# Tuning a helical minibinder against a Caloramator TPR protein

The starting design was a 92-residue helical minibinder that lay across the helices of a TPR repeat protein from Caloramator (COG0457), whose sequence here may represent a single domain.

Target sequence: MDEKIVKLISDKKLNEAKVLAMKTYFLNKKKYYYYLGLCYCAEGKYSEAIEKFLKAEKLGLKHYLLYYNLGTAYIEINKLDNAKECLKKSIELNNNYNNSFLNLAYIYIKEKNLKAAYRIIKSVSCFNDVPLLYEIEENIYKELIK

Starting binder: MKELIDQLFEVFSEVFEELKESGDPESARELLAYLVLKLEIFSEVDDEDEAVRKMIRLLEDGEEEVKEMMEAFKDFSEEEMEEAIERLREEV

Predicted complex (target, then binder):
């Protein structure tokens, strides 16, 4: 189920993804709203996506991907304080999901708070030996010492 | 359009079989009511995007319409509901 909907979204078959998501309305309503939010994100309809993600949360969905995607949507509409709150919740629920850290660091870079961005990225790179993360950390550090 | 209608029947069939296992006939009638109303949308609307938007509104905001449609099936057995589904598939 999850794999099929995600593949349809990835392939930009968004009407098929929405119809398939309707199956979850009867079986797991909070996932229906989550998948519909993903569809709206793929269409660039971020305000609509946020509405559906918040409905999923209200129905009791507590998952790091919900908060990651909600935070991403808030970034796209330039509501950075809301985005930071969501990404911190995502990290609290799963501190091994690197994309939440990267997006939080992105927000701090956008706000010219390079010290906060560096601290966020360094915390991930120290616990996850991933070469790409070390490259990002070094680039932020170079900007910091200019 | 035809691909979405076929998918709609596939989704309906999967959920209907799961509801039969639970033994909840009211949920099965509700599901059938949704199917009928979704097919009516496809009969009235040529634009695929508009049809899907209307199906989403029906699902999220159409509780009253669904309850009215459920009255048409309130005395249906599981076998009668299955027959109704097959007749609907033949009409499409």
């Amino acid at each position: 189920m999850d794999e099929k909907i995600v593949k349809l979204i990835s392939d930009k078959k968004l009407n098929e993804a929405k119809v398939l998501a309707m199956k979850t309305y009867f079986l797991n309503k909070k996932k229906y709203y989550y998948y519909l939010g993903l569809c709206y994100c793929a269409e660039g309809k971020y305000s609509e996506a946020i509405e559906k993600f918040l409905k999923a949360e209200k129905l009791g969905l507590k998952h790091y991907l919900l908060y990651y995607n909600l935070g991403t949507a808030y970034i796209e509409i330039n509501k950075l304080d809301n985005a930071k709150e969501c990404l911190k919740k995502s990290i609290e629920l799963n501190n091994n999901y690197n994309n939440s850290f990267l997006n939080l660091a992105y927000i701090y870079i956008k706000e010219k708070n390079l010290k906060a961005a560096y601290r966020i990225i360094k915390s991930v790179s120290c616990f996850n030996d991933v070469p790409l993360l070390y490259e990002i950390e070094e680039n932020i550090y170079k900007e910091l010492i200019k | 359009m035809k691909e979405l209608i076929d998918q709609l029947f596939e989704v309906f069939s999967e959920v209907f079989e799961e509801l039969k296992e639970s033994g909840d006939p009211e949920s099965a009638r509700e599901l059938l009511a949704y199917l009928v109303l979704k097919l009516e949308i496809f009969s009235e609307v040529d634009d695929e995007d508009e049809a899907v938007r209307k199906m989403i509104r029906l699902l999220e905001d159409g509780e009253e319409e669904v309850k009215e449609m459920m009255e048409a099936f309130k005395d249906f057995s599981e076998e009668e509901m299955e027959e109704a589904i097959e007749r609907l598939r033949e009409e499409v």

The binder's first helix ran along the target from N15 to L27, and its second helix leaned on target F26. Its third helix stretched from target N15, past M22, to a group of tyrosines and the nearby K52.

Every structure and binding outcome described here was predicted by computer, and none was measured. In each round, a script made one or two substitutions in the running best, and the variant was compared with that design.

## Helices 1 and 3 around target V19 and M22

Round 1 made L59->S in helix 3, where the leucine nestled among target M22, Y25, F26 and Y32 and formed a backbone hydrogen bond to Y25. Predicted binding was far weaker. The variant had no reliable placement on the target, so its contacts could not be read. Serine is small and polar, and it probably left this hydrophobic pocket unfilled.

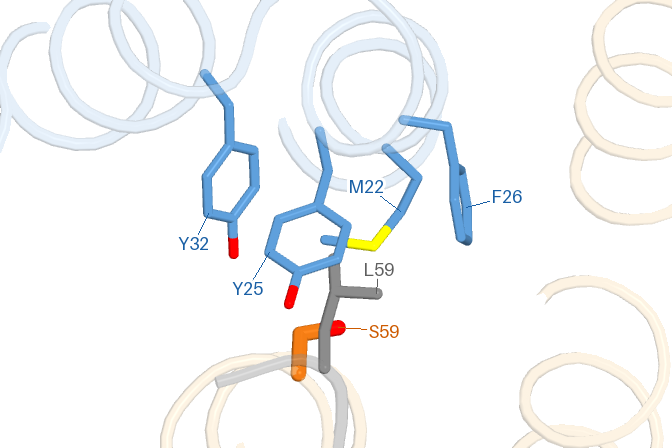
L59->S beside target M22, Y25, F26 and Y32, with the old side chain in gray, the new one in orange and target residues in blue. These views use one predicted model apiece and draw its polar contacts as dashes; the text counts only contacts that most of the models share.

Round 2 tried Q7->K in helix 1. The glutamine lay against target E16 and V19 and hydrogen-bonded to the E16 backbone. Predicted binding was essentially unchanged, and the starting design stayed. Lysine kept only the V19 contact, and elsewhere binder E48 lost its hydrogen bond to target N15, suggesting that neither bond was crucial.

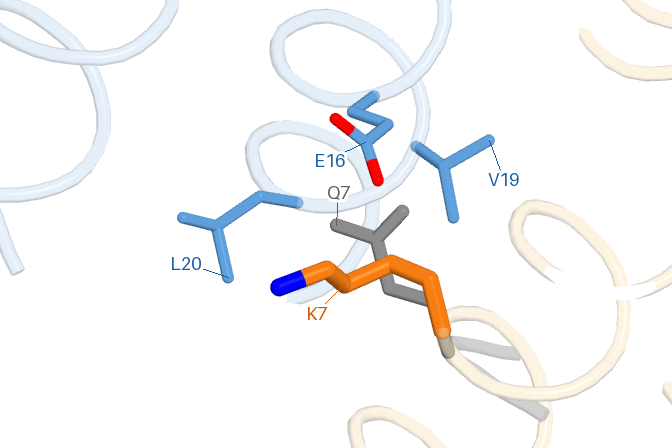
Q7->K with target E16, V19 and L20.

In round 3, M55->L changed a helix 3 residue that rested on target M22. The variant was predicted to bind about as well and was not kept. Leucine touched the same methionine, so one medium-sized hydrophobic side chain could apparently stand in for the other.

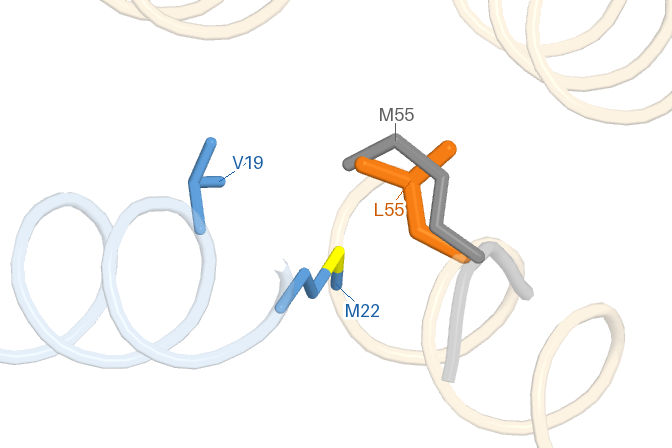
M55->L with target V19 and M22.

Round 4 combined V11->F + E18->V in helix 1. The original valine sat against target L20 and K23, and the glutamate against L27. Predicted binding was greatly reduced, with no convincing complex. Phenylalanine may have been too bulky for the valine's space, although the change at position 18 could also have been responsible.

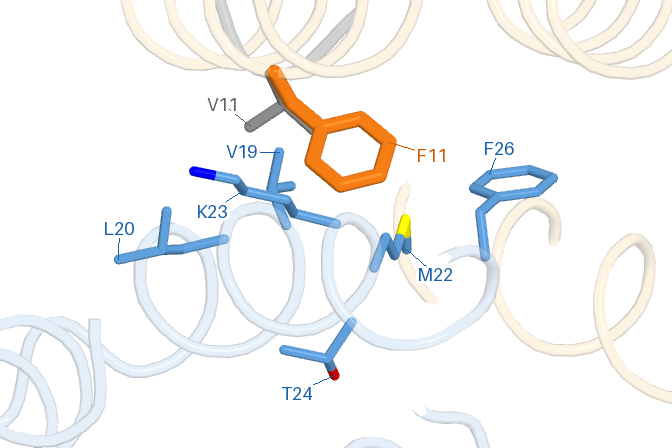
V11->F laid onto the earlier pose, near target V19, L20, M22, K23 and F26.

## The target's aromatic patch

Round 5 introduced E60->F. This helix 3 glutamate lay along target Y32 and Y33, hydrogen-bonded to Y32 and formed a salt bridge with K52. The variant underperformed badly in silico and found no dependable binding position. A phenyl ring can sit against tyrosines, but it cannot replace a carboxylate's polar interactions, which likely mattered here.

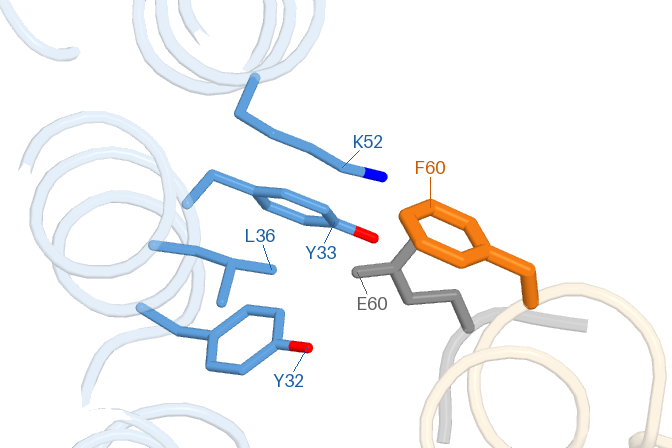
E60->F laid onto the earlier pose, with target Y32, Y33, L36 and K52.

Round 6 paired L4->T + E60->D, changing the helix 1 leucine that touched target N15 and E16 along with the glutamate that reached Y32 and K52. Predicted binding was much weaker, and the arrangement of the complex became uncertain. Aspartate keeps the charge but is one carbon shorter, so it may have fallen short of its partners. Losing the leucine was another possible cause.

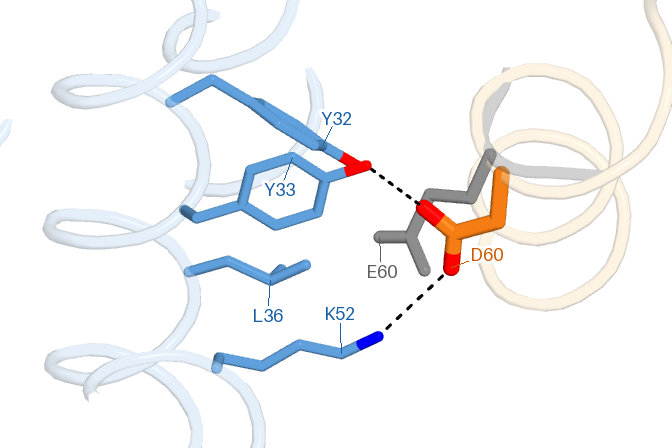
E60->D with target Y32, Y33, L36 and K52.

Round 7 made Y34->I + L59->K. Binder Y34, in helix 2, leaned on target F26, which also lined the pocket around binder L59. This variant was predicted to bind far worse and could not be placed with confidence. Burying a charged lysine among methionine and aromatic rings would be costly, but its effect was not separated from that of removing the tyrosine.

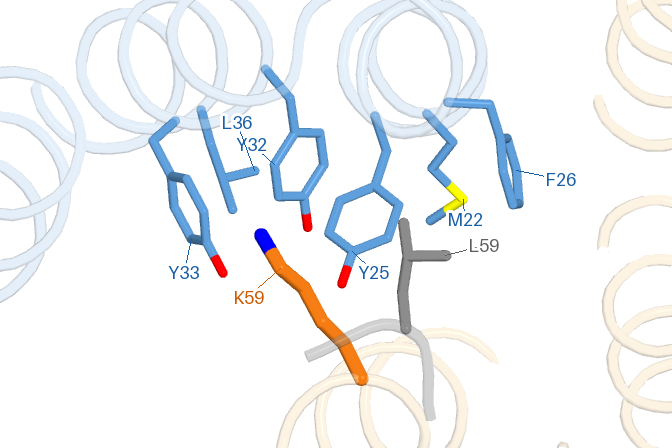
L59->K laid onto the earlier pose, among target M22, Y25, F26 and Y32.

## Along helix 3 and around target F26

Round 8 brought E48->D + R53->E to helix 3. Binder E48 hydrogen-bonded to target N15, while R53 had no consistent partner on the target. Predicted binding was improved, and this variant became the running best.

D48 only grazed target N15, but E53 formed a salt bridge with target K18 and lay against Y40, hydrogen-bonding to it as well. Reversing the charge beside a lysine plausibly helped, despite bringing an acid near target E43. Neither substitution was tested alone, however.

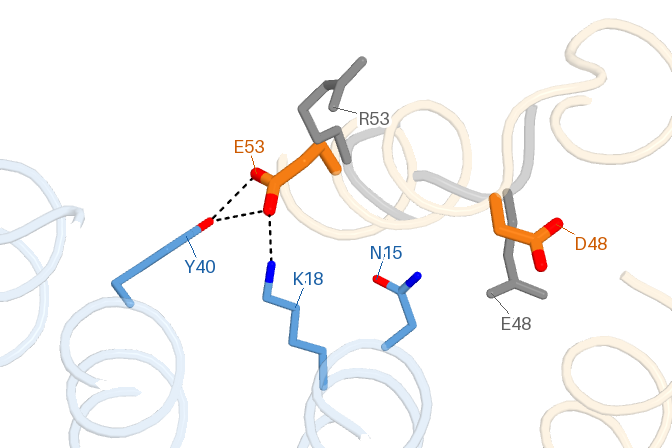
E48->D + R53->E with target N15, K18 and Y40.

Round 9 tested L31->M + E53->Y. The helix 2 leucine touched target F26, and the newly installed glutamate engaged target K18 and Y40. Predicted binding was weaker, so both substitutions were dropped. Neither new side chain held a lasting contact with the target, and either loss could have contributed.

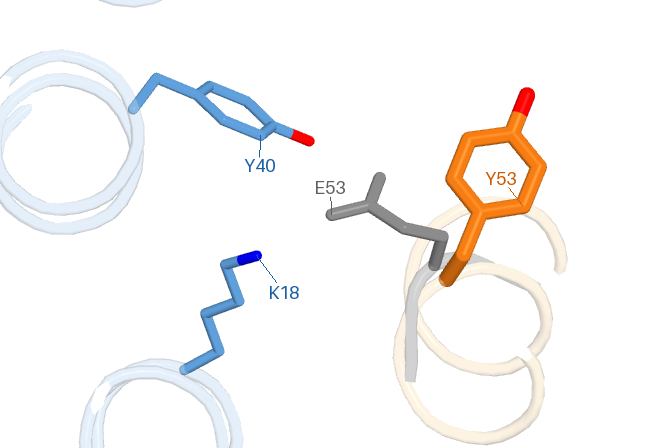
E53->Y with target K18 and Y40.

In round 10, E60->V replaced the glutamate that met target Y32, Y33 and K52. Predicted binding was sharply reduced, leaving no trustworthy model of the complex. Valine, like phenylalanine, offers neither a charge nor a side-chain hydrogen bond. Together with the less clear-cut aspartate result, this suggested a need for an acid with glutamate's reach.

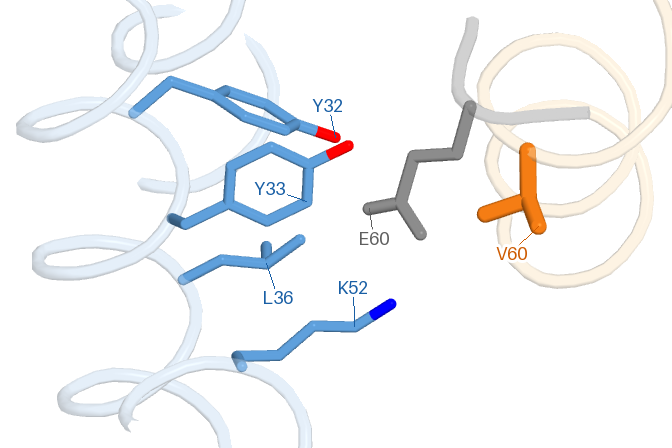
E60->V laid onto the earlier pose, with target Y32, Y33, L36 and K52.

Round 11 made L19->F at a helix 1 position that had no regular contact with the target. The variant outperformed the running best in silico and replaced it. The phenylalanine reached target F26, so the larger ring probably added some hydrophobic contact at the edge of the interface.

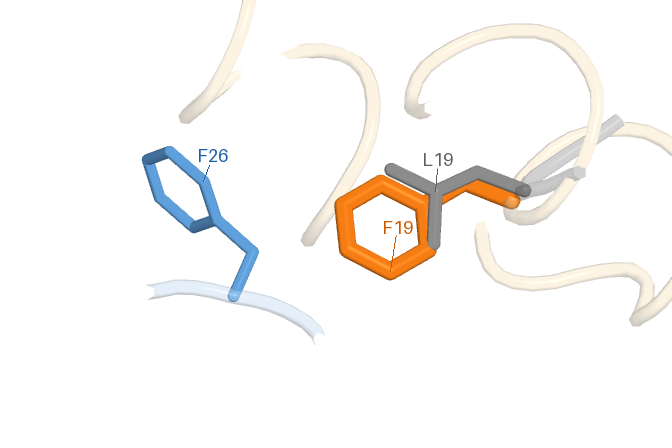
L19->F with target F26.

Round 12 combined V52->L + L59->Y in helix 3. The valine rested against target N15 and K18, and the original leucine filled the pocket formed by target M22, Y25, F26 and Y32. Predicted binding was far weaker, and no well-defined binding mode emerged. Both side chains grew, so crowding at either site was plausible. Along with the serine and lysine variants, this was consistent with a pocket suited to a nonpolar residue of leucine's size.

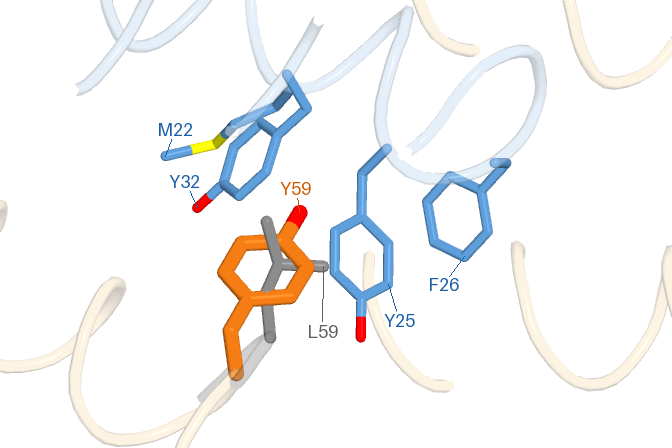
L59->Y laid onto the earlier pose, among target M22, Y25, F26 and Y32.

## Helix 1 against target E16 to K23

Round 13 tried Q7->L, replacing the glutamine that touched target V19 and hydrogen-bonded to the backbone of target E16. Predicted binding was stronger, and the substitution joined the running best.

Leucine gave up the hydrogen bond but stayed against target E16 and V19 and also reached L20. Covering this nonpolar patch was probably worth more than the bond. That would also explain why lysine, which touched only V19, had brought no gain.

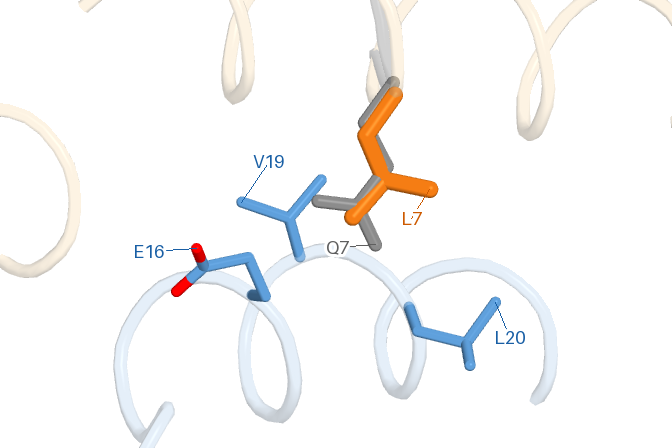
Q7->L with target E16, V19 and L20.

One helical turn along, round 14 made V11->Q where the valine met target L20 and K23. The variant was predicted to bind much worse, and its position on the target was unresolved. Glutamine is longer and more polar than valine. Since the earlier phenylalanine was also larger, a snug site for a small hydrophobic residue would account for both results.

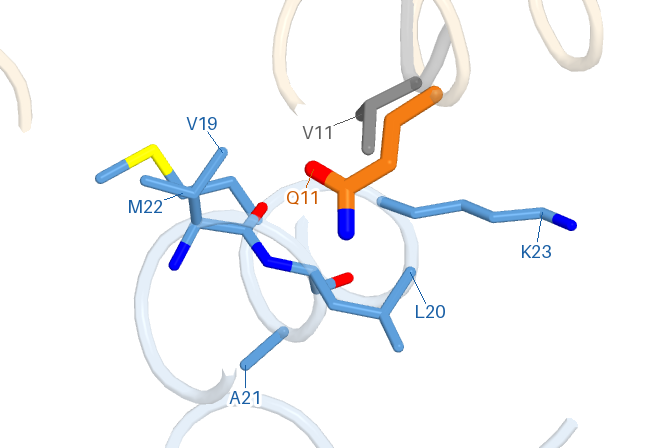
V11->Q laid onto the earlier pose, near target V19, L20, M22 and K23.

Round 15 introduced E3->D. Binder E3 had been near the similarly charged target E16 in the starting design, but it had no persistent contact in the running best. There was no real change in predicted binding, and the glutamate stayed. Aspartate did not engage the target either, which probably explained the indifference.

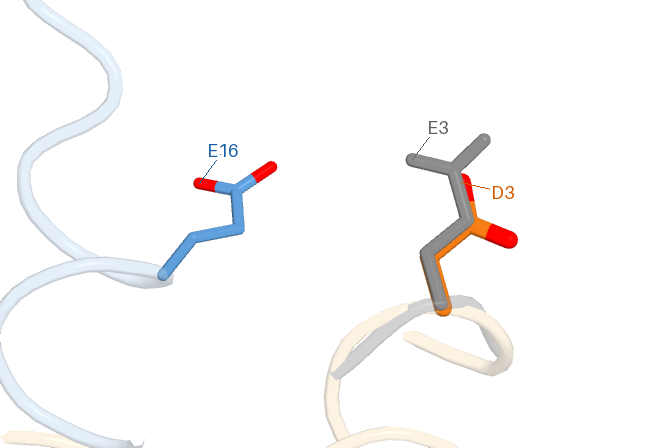
E3->D with target E16.

## Around target N15 and K18, and the binder's outer surface

Round 16 made D48->N at the helix 3 aspartate that just brushed target N15. Predicted binding was about the same, so D48 was retained. Asparagine made equally faint contact, suggesting that the charge at this position counted for little.

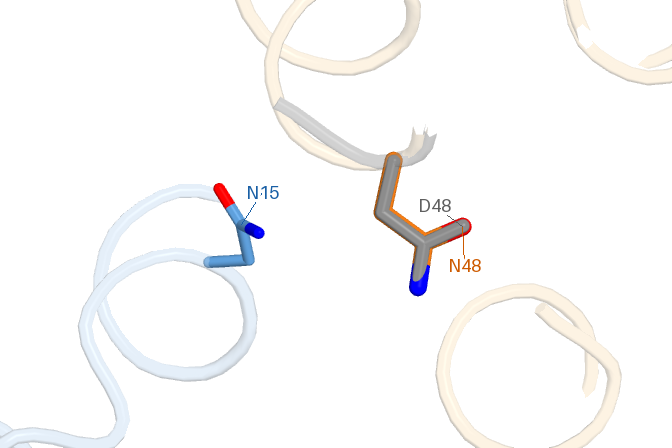
D48->N with target N15.

Round 17 paired D48->T + V52->A, changing that same aspartate and the valine that lay against target N15 and K18. The pair underperformed the running best in silico. Threonine gained a hydrogen bond to N15, while alanine kept its N15 contact but no longer reached K18. Given the tolerance already seen at position 48, trimming the valine was the likelier cause, though it was not tested alone.

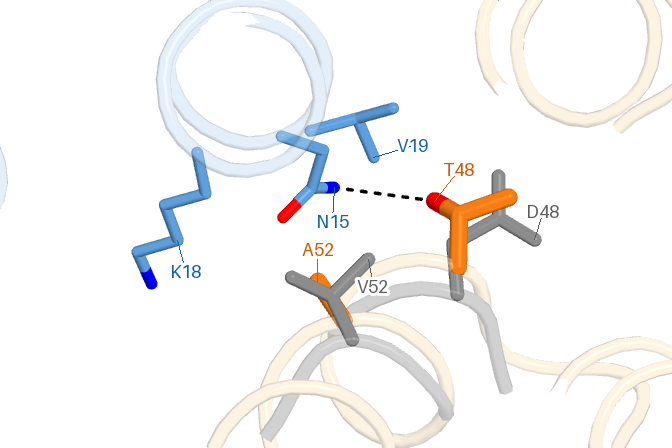
D48->T + V52->A with target N15, K18 and V19.

Round 18 tested K20->R + A84->E, in binder helices 1 and 4, where neither original residue had a stable contact with the target. Predicted binding was effectively unchanged, and the pair was not carried forward. The new side chains also stayed out of the interface, so they presumably had little opportunity to affect it.

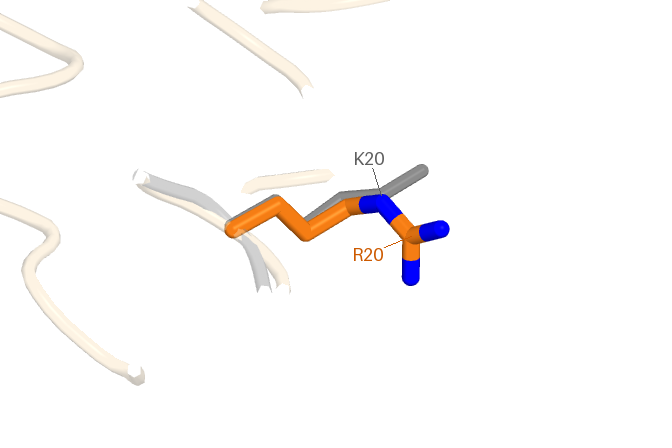
K20->R, with no target residue close enough to be drawn.

Round 19 made I56->W in helix 3, where the isoleucine sat against target L36 and, in the running best, K18. Predicted binding was drastically reduced, and the variant had no credible docked arrangement. Position 56 lay in the middle of the helix's contact face, where tryptophan's double ring may have pushed the neighboring residues away from their partners.

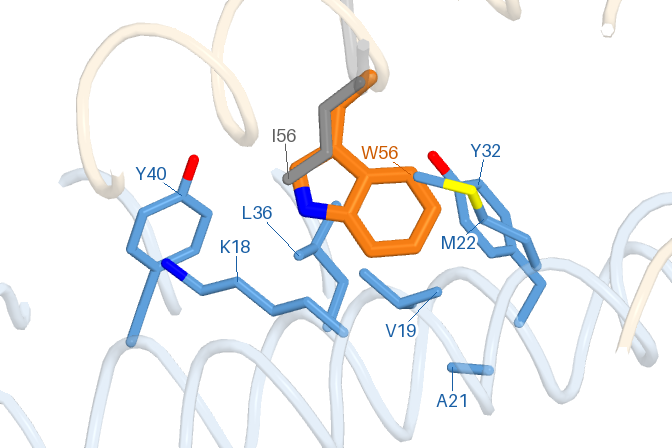
I56->W laid onto the earlier pose, near target K18, M22, Y32, L36 and Y40.

## The whole interface

The best design overall came from round 13 and carried Q7->L + L19->F + E48->D + R53->E. It was predicted to bind far better than the starting design, with a confidently modelled interface.

Final binder: MKELIDLLFEVFSEVFEEFKESGDPESARELLAYLVLKLEIFSEVDDDDEAVEKMIRLLEDGEEEVKEMMEAFKDFSEEEMEEAIERLREEV

In the final model, binder L8 also touched target V19. The contact between binder F19 and target F26 was no longer a consistent feature, so the final contacts did not explain that substitution's benefit.

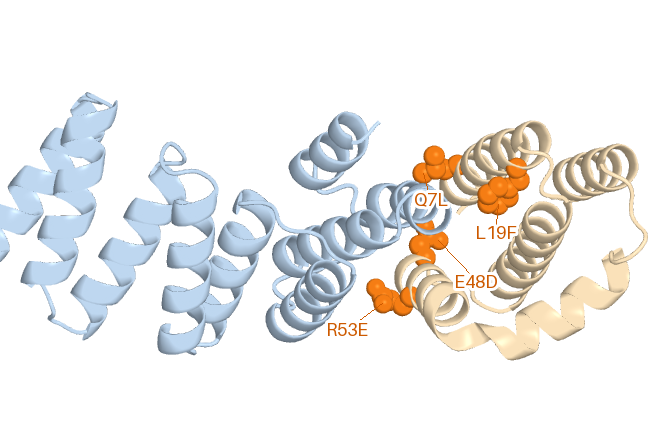
The whole final complex, with the target in pale blue, the binder in pale orange and the side chains that differ from the start as orange spheres.

Against this target, the predictions favored a closely fitted hydrophobic center. On helix 3, that meant leucine at binder position 59 for the pocket of target M22, Y25, F26 and Y32, isoleucine at 56, methionine or leucine at 55, and probably valine at 52. On helix 1, it meant leucine at 7 and a compact valine at 11 over the target's V19 to K23 surface, with phenylalanine preferred to leucine at 19. Binder V15, L31 and Y34 surrounded target F26, although their individual importance was not established.

Around that center, the favored designs paired glutamates with the target's lysines. Binder E60, which reached target K52 and Y32, had the strongest support. Binder E53, facing target K18 and Y40, was supported only by paired substitutions, and the bridge from binder E14 to target K23 was never varied. Binder positions 3, 20 and 84 tolerated the changes tried, and position 48 accepted either aspartate or asparagine.

The predictions argued most clearly against serine at binder position 59, glutamine at 11, tryptophan at 56 and hydrophobic replacements for E60. With less certainty, they also disfavored a charged or aromatic residue at 59, a bulky ring at 11 and a shorter acid at 60.